# Mutating a nanobody against a bacterial ABM domain-containing protein

The target is a bacterial ABM domain-containing protein: MAVCTIFDMPGVSQAQYEAVCRDLNHGKLLTSLSDWPGGGILSHTSGPTPTGWRVIDVWESEEDFRRFGEMLGPLMQKHGFPNIQPQVFPVHNLVNRGVGQTR

The binder starts as this nanobody, numbered sequentially along its chain: DVQLQESGGGLVQAGGSLRLSCAASGSDARFHSSGWWRQAPGKEREFVARIRKDGSTALADSVKGRFTISIDSAENTLALQMNRLKPEDTAVYYCFAFDSGFYWGQGTQVTVSS

Structure prediction before any mutation:
């Protein structure tokens, strides 16, 4: 069952976010879904907020998110992120341009 | 808040052993995954070992046969048994844990002298 994860990260900068991305992708930023190690990511959105940085991801399964989380956690610690408790909830409906449309 | 606390680090001669422990406070639930990573000065962070809720383990190739990761069920603590230590094992060792949240400790220094 697909899940959505929301990381709302006060105090986190674009530079910190990009440093983690480079560690995940051999020095390169993440610009294609195939760049995520382990697979299973369906959607990635990130950007600044008034207080920090936000990432919203959709995964094919909670297991895919958990596998990725094992890799992600140590990298966030390395780059000065606070301890993070993302919101995780099941996807009821996902509609994107270029992925099937509902009527 | 979940807090992780490492212990058991120190100075040891090459060929010796150390046992690292990681205790969690502020959570009653077992983590989906927990483990250890390490970082030596001037080097990239390196995965060491992890254990999942179902008991499955993974270890880095550089420590297979020498290190063992386990959960002490009596104390519900994460342990890393490090045998036949080498100077290249010198690093700060960090405990991490993951369920839906991400937690890590402050690290414990392991120094292996030749």
């Amino acid at each position: 069952m697909a899940v959505c994860t929301i990381f709302d990260m006060p105090g986190v900068s674009q530079a910190q976010y990009e440093a983690v991305c480079r560690d995940l992708n051999h020095g390169k930023l993440l610009t294609s879904l195939s760049d995520w190690p382990g697979g299973g990511i369906l959607s990635h959105t990130s950007g600044p907020t008034p207080t920090g940085w936000r990432v919203i991801d959709v995964w094919e399964s909670e297991e895919d998110f958990r596998r990725f989380g094992e890799m992600l956690g140590p990298l966030m610690q390395k780059h000065g992120f606070p301890n993070i408790q993302p919101q995780v909830f099941p996807v009821h409906n996902l509609v994107n341009r270029g992925v099937g449309q509902t009527r | 808040d979940v807090q992780l606390q490492e212990s058991g680090g120190g100075l040891v001669q090459a060929g010796g052993s150390l046992r690292l422990s990681c205790a969690a406070s502020g959570s009653d639930a077992r983590f989906h995954s927990s483990g250890w990573w390490r970082q030596a000065p001037g080097k990239e962070r390196e995965f060491v070992a992890r254990i999942r809720k179902d008991g499955s383990t993974a270890l880095a190739d550089s420590v297979k046969g020498r290190f063992t990761i386990s959960i002490d069920s009596a104390e519900n603590t994460l342990a890393l048994q490090m045998n036949r230590l080498k100077p290249e094992d010198t690093a700060v060792y960090y405990c991490f844990a993951f369920d839906s949240g991400f937690y890590w400790g402050q690290g414990t220094q392991v120094t292996v002298s030749s």

The nanobody sits against a helical stretch of the target and a neighboring loop. Its CDR1 and CDR2 meet target Arg66 and Glu70, its framework covers Pro74, and CDR3 reaches Phe7 and Gln85.

Every structure, gain, loss and tie here is a computational estimate, not a measurement. Each variant is compared with the template, the best design so far. Mutated residues belong to the binder, and the partners they touch belong to the target.

## Arg50Lys and Tyr103Asp

CDR2's Arg50 salt-bridges Glu70, and CDR3's Tyr103 hydrogen-bonds to Gln85. Should this variant bind worse than the template?

Prediction: Yes, far worse, with no reliable pose. Lysine keeps the charge but perhaps not arginine's geometry, while aspartate removes a ring. Either could be responsible.

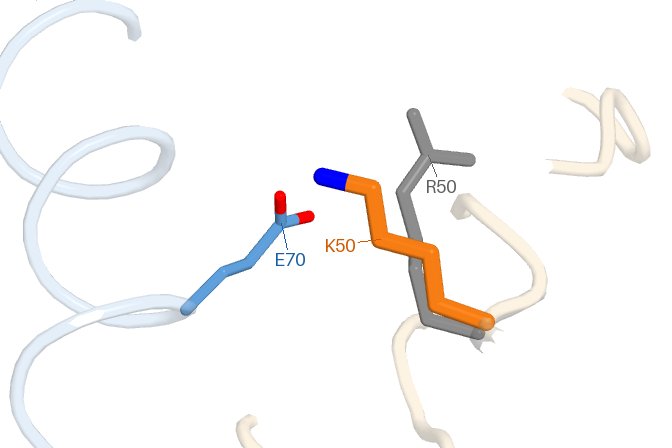
Arg50Lys overlaid on the template's pose near Glu70, with the old side chain gray, the new orange and the target blue. Dashes in these pictures mark polar contacts in a single prediction; the text counts only contacts that most of the models share.

## Ser33Tyr and Arg52Pro

CDR1's Ser33 hydrogen-bonds to Glu70, which CDR2's Arg52 salt-bridges. Can I order this variant without expecting weaker binding?

Prediction: Yes, binding should hold about steady. Tyr33 keeps the hydrogen bond and adds packing on Arg66 and Arg67, possibly offsetting the lost salt bridge. Pro52 only grazes Glu63. The template stays.

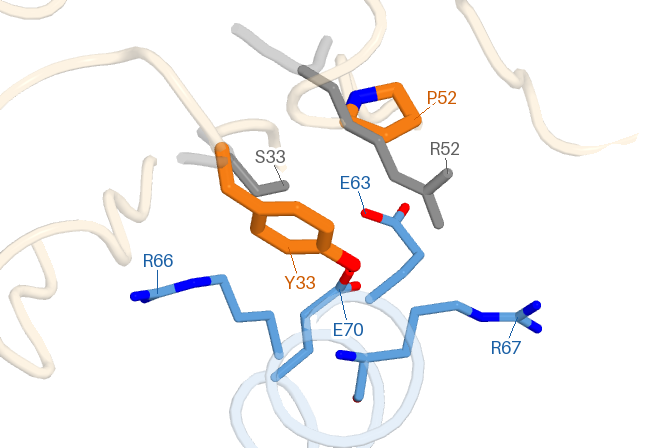
Ser33Tyr and Arg52Pro near Glu63, Arg66, Arg67 and Glu70, with the old binder overlaid on the new pose.

## Arg50Ser and Tyr103Ser

Arg50 pairs with Glu70, and Tyr103 rests on Gln85. How does predicted affinity change?

Prediction: It falls sharply, and no convincing pose emerges. Serine is probably too short to replace either contact.

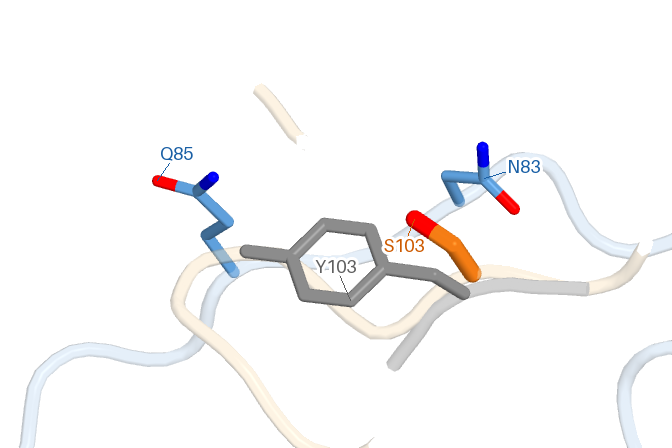
Tyr103Ser overlaid on the template's pose near Asn83 and Gln85.

## His32Gln and Phe102Thr

CDR1's His32 hydrogen-bonds to Arg66. CDR3's Phe102 nestles among Phe7, Gly69, Leu72, Gly73, Met76 and Pro86. Should we expect weaker binding?

Prediction: Yes, much weaker, with placement uncertain. Threonine likely underfills that nonpolar patch, though Gln32 may contribute.

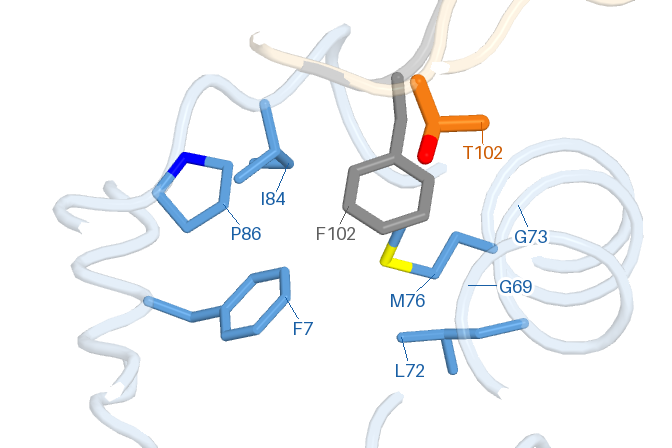
Phe102Thr overlaid on the template's pose near Phe7, Leu72 and Met76.

## Ser33Arg and Phe96Tyr

Ser33 bonds to Glu70, and CDR3's Phe96 lies on Pro74. Can I order this without risking predicted affinity?

Prediction: No, binding likely drops, and the pose is unreliable. Arg33 might be repelled by target Arg66 and Arg67, or Tyr96's hydroxyl might fit poorly.

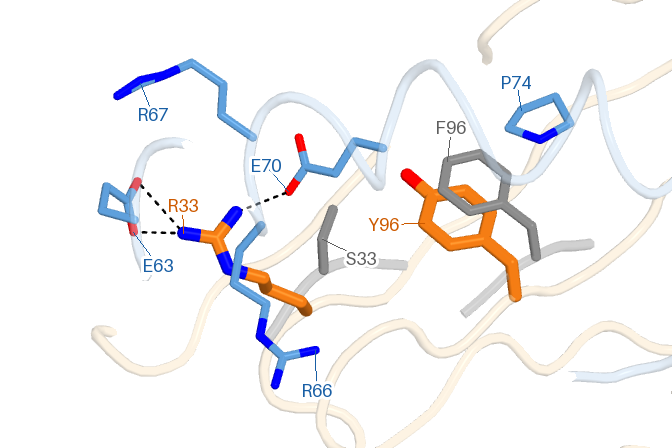
Ser33Arg and Phe96Tyr near Arg66, Arg67, Glu70 and Pro74.

## His32Phe and Phe98Asn

His32 bonds to Arg66, while CDR3's Phe98 lies against Phe65, Arg66 and Gly69. What happens to predicted affinity?

Prediction: It rises. Phe32 spreads across Glu63, Arg66 and Arg67, and Asn98 hydrogen-bonds to Arg66's backbone. Rings stack well on arginines, and amides suit exposed backbone, so either may help. This variant becomes the template.

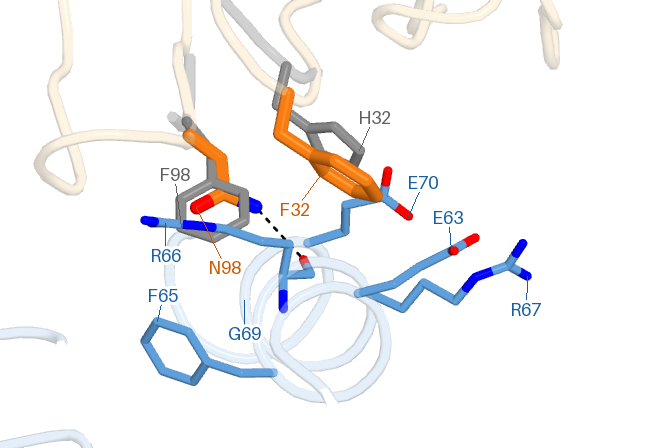
His32Phe and Phe98Asn near Glu63, Phe65, Arg66, Arg67 and Gly69.

## Ser100Asn and Gly101Tyr

In CDR3, Ser100 only brushes Arg66, Gln85 and Pro86, and Gly101 skims the same target loop. Should this variant bind worse?

Prediction: No, it should bind far better. Asn100 hydrogen-bonds to Glu62 and Arg66 and touches Phe65 and Val88, while Tyr101 covers Asn83 through Pro86. The larger side chains seem to engage previously underused surface. Both join the template.

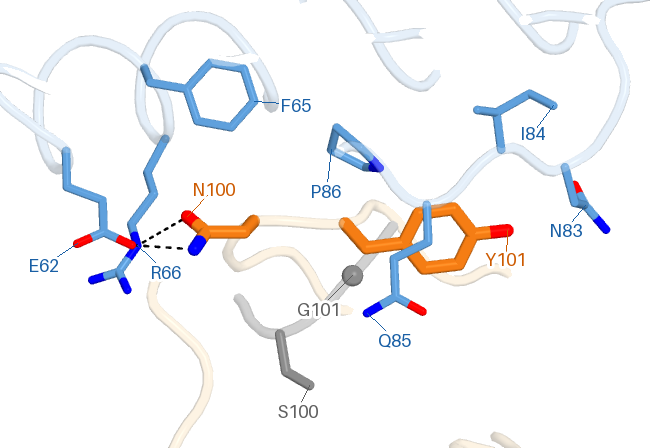
Ser100Asn and Gly101Tyr near Glu62, Arg66, Gln85 and Pro86, with the old binder overlaid on the new pose.

## Asn100Gly and Tyr101Arg

Asn100 links Glu62 and Arg66, and Tyr101 covers the target loop. Can I order this and expect binding to hold?

Prediction: No, it likely weakens. Gly100 makes only glancing contact, and Arg101 hydrogen-bonds to Gln85 but covers less of the loop. That new bond apparently cannot repay the losses.

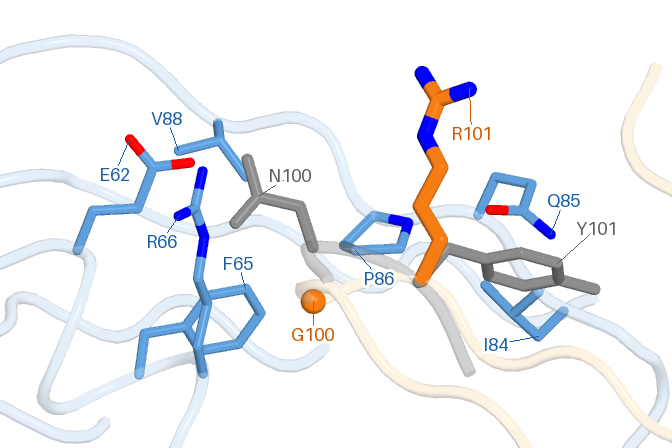
Asn100Gly and Tyr101Arg near Glu62, Arg66, Gln85 and Pro86.

## Phe32Leu and Phe102Trp

Phe32 rests on Glu63, Arg66, Arg67 and Glu70, while Phe102 now touches Glu70, Gly73 and Pro74. How does predicted affinity respond?

Prediction: It falls steeply, leaving no dependable pose. Tryptophan may be too bulky against the helix, and leucine lacks a flat stacking face.

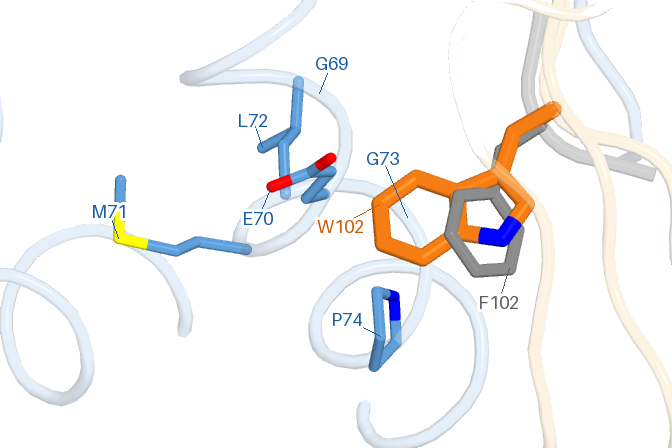
Phe102Trp overlaid on the template's pose near Glu70, Gly73 and Pro74.

## Phe32Trp and Asp99Arg

Phe32 lies against Arg66 and Arg67, and CDR3's Asp99 salt-bridges Arg66. Is weaker binding expected?

Prediction: Yes, far weaker, with the pose unresolved. Arg99 plausibly turns attraction into repulsion, and Trp32 may add crowding.

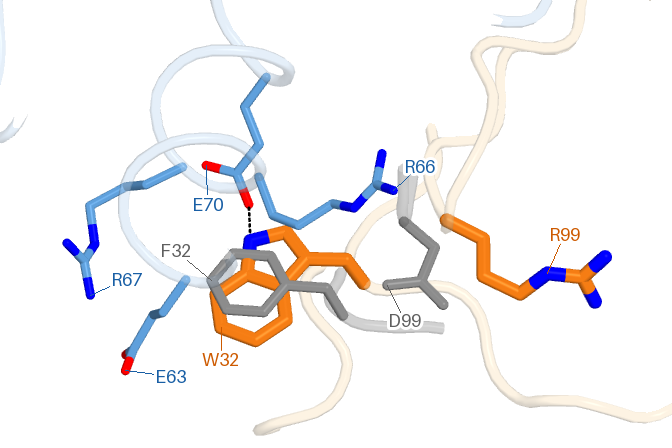
Phe32Trp and Asp99Arg near Glu63, Arg66, Arg67 and Glu70.

## Asn98Glu and Phe102Tyr

Asn98 bonds to Arg66's backbone, and Phe102 sits on the helix around Gly73. Can I order this without expecting a loss?

Prediction: No, binding likely drops a long way, and no trustworthy pose appears. Glutamate cannot donate a hydrogen bond as asparagine does, and tyrosine may bury its hydroxyl unfavorably.

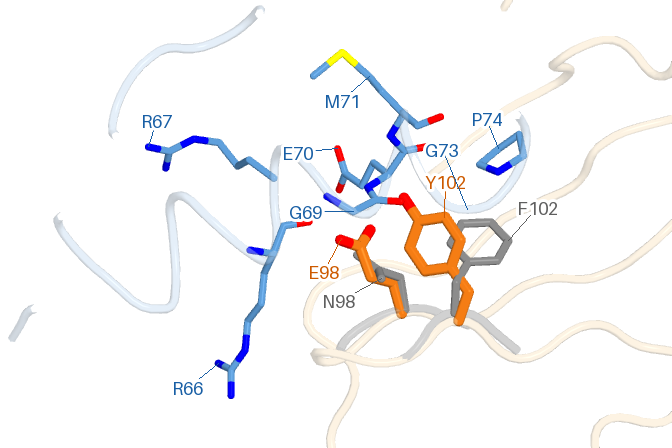
Asn98Glu and Phe102Tyr overlaid on the template's pose near Arg66, Glu70, Gly73 and Pro74.

## Asn98Phe and Asn100Asp

Asn98 holds Arg66's backbone, and Asn100 bonds to Glu62 and Arg66. What is the effect on predicted affinity?

Prediction: It falls greatly. Phe98 trades the backbone bond for packing on Arg66, Gly69 and Glu70. Asp100 salt-bridges Arg66 but sits near the likewise negative Glu62. A neutral amide probably suits this mixed pair better, although the reversion at 98 may also cost.

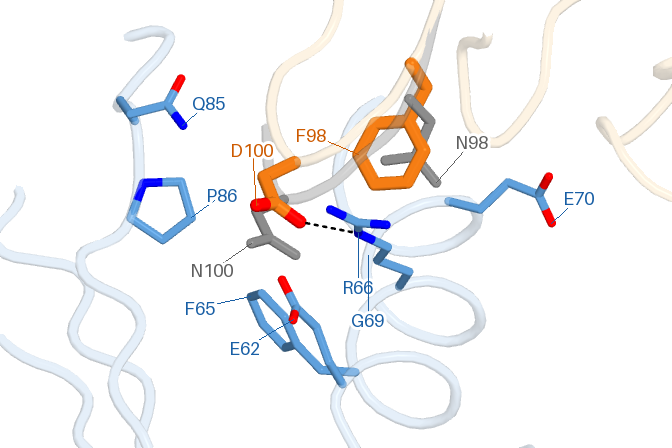
Asn98Phe and Asn100Asp near Glu62, Arg66, Gly69 and Glu70.

## Ser33Arg and Lys53Glu

Ser33 bonds to Glu70, and CDR2's Lys53 sits near the similarly charged Arg66. Should this variant bind worse?

Prediction: Yes, far worse, without a credible pose. Glu53 looks complementary to Arg66, so suspicion falls on Arg33, shared with an earlier losing variant but never tested alone.

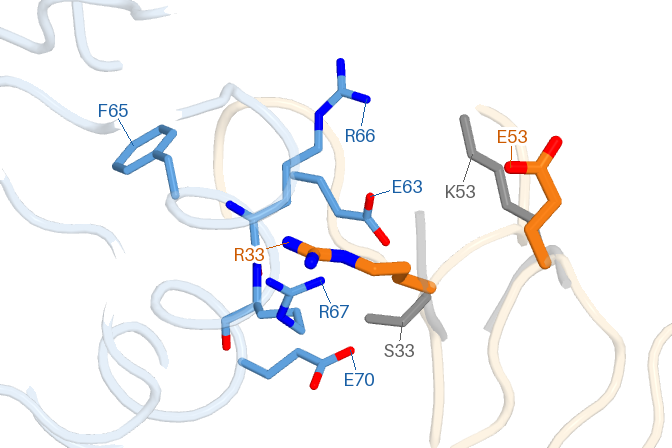
Ser33Arg and Lys53Glu overlaid on the template's pose near Arg66, Arg67 and Glu70.

## Ala29Ser and Ser34Met

Neither CDR1 residue touches the target consistently. Can I order this and expect to keep binding?

Prediction: Yes, binding should improve. Neither replacement makes steady contact either. Elsewhere, Phe96 regains Gly73 and Pro74 and Phe102 regains Phe7, while Asp99 loses its salt bridge. The contacts leave the gain unexplained, though subtle loop reshaping is possible. Both mutations enter the template.

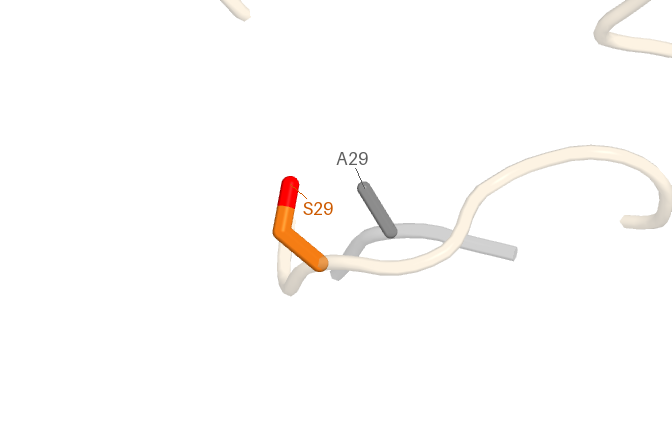
Ala29Ser, with no target residue close enough to draw.

## Arg50Phe and Phe102Leu

Arg50 pairs with Glu70, and Phe102 contacts Phe7, Gly69, Leu72, Gly73 and Met76. How does predicted affinity shift?

Prediction: It plunges, and placement becomes uncertain. Phe50 cannot form a salt bridge, and leucine may fit the patch less fully than a ring.

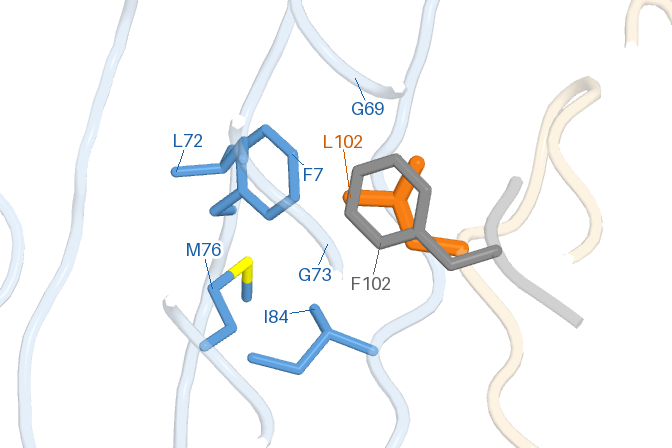
Phe102Leu near Phe7, Leu72, Gly73 and Met76.

## Arg50Glu and Phe102Lys

Arg50 offsets Glu70's charge, while Phe102 occupies the nonpolar patch. Should we expect worse binding?

Prediction: Yes, much worse, with no reliable pose. Glu50 would face a like charge, and Lys102 would bring charge onto a greasy surface.

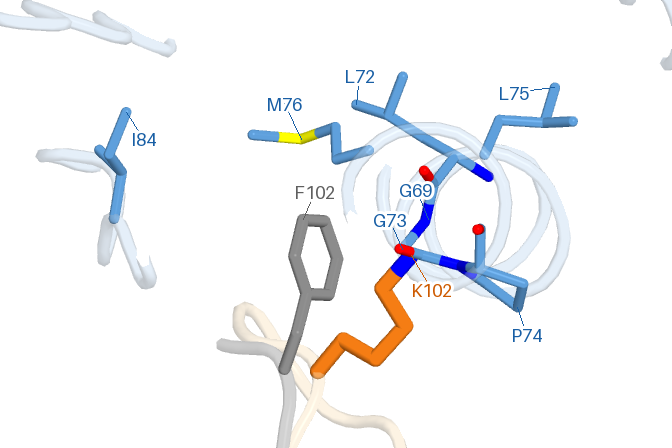
Phe102Lys overlaid on the template's pose near Leu72, Gly73 and Met76.

## The resulting design

The best design carries Ala29Ser, His32Phe, Ser34Met, Phe98Asn, Ser100Asn and Gly101Tyr. Its interface is confidently modelled, and it is predicted to bind far better than the start.

Its sequence is: DVQLQESGGGLVQAGGSLRLSCAASGSDSRFFSMGWWRQAPGKEREFVARIRKDGSTALADSVKGRFTISIDSAENTLALQMNRLKPEDTAVYYCFANDNYFYWGQGTQVTVSS

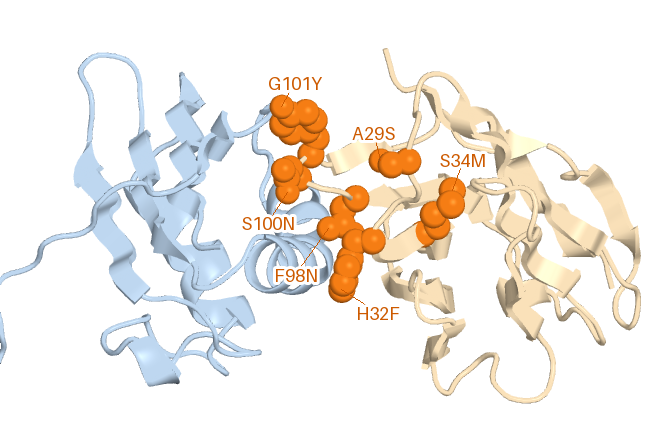
The final complex, with the target pale blue, the binder pale orange and mutated side chains as orange spheres.

## What this target wants

The predictions favor phenylalanine at binder position 102, against target Phe7, Leu72 and Met76, and arginine at 50, paired with target Glu70. Every variant replacing either fares far worse. Binder Ser33 and Arg52 also engage Glu70, though they appear replaceable together, while Trp37, Phe96 and Trp104 cover target Pro74.

The predicted gains come with phenylalanine at 32 against the target's arginines, asparagine at 98 for the helix backbone, asparagine at 100 between Glu62 and Arg66, and tyrosine at 101 over Gln85 and Pro86. Ser29 and Met34 together appear to help indirectly.

Because mutations come in pairs, individual effects remain inferences. With that caveat, the predictions argue against arginine at 33 or 99, acids at 98 or 100, and giving up the rings at 101 and 103.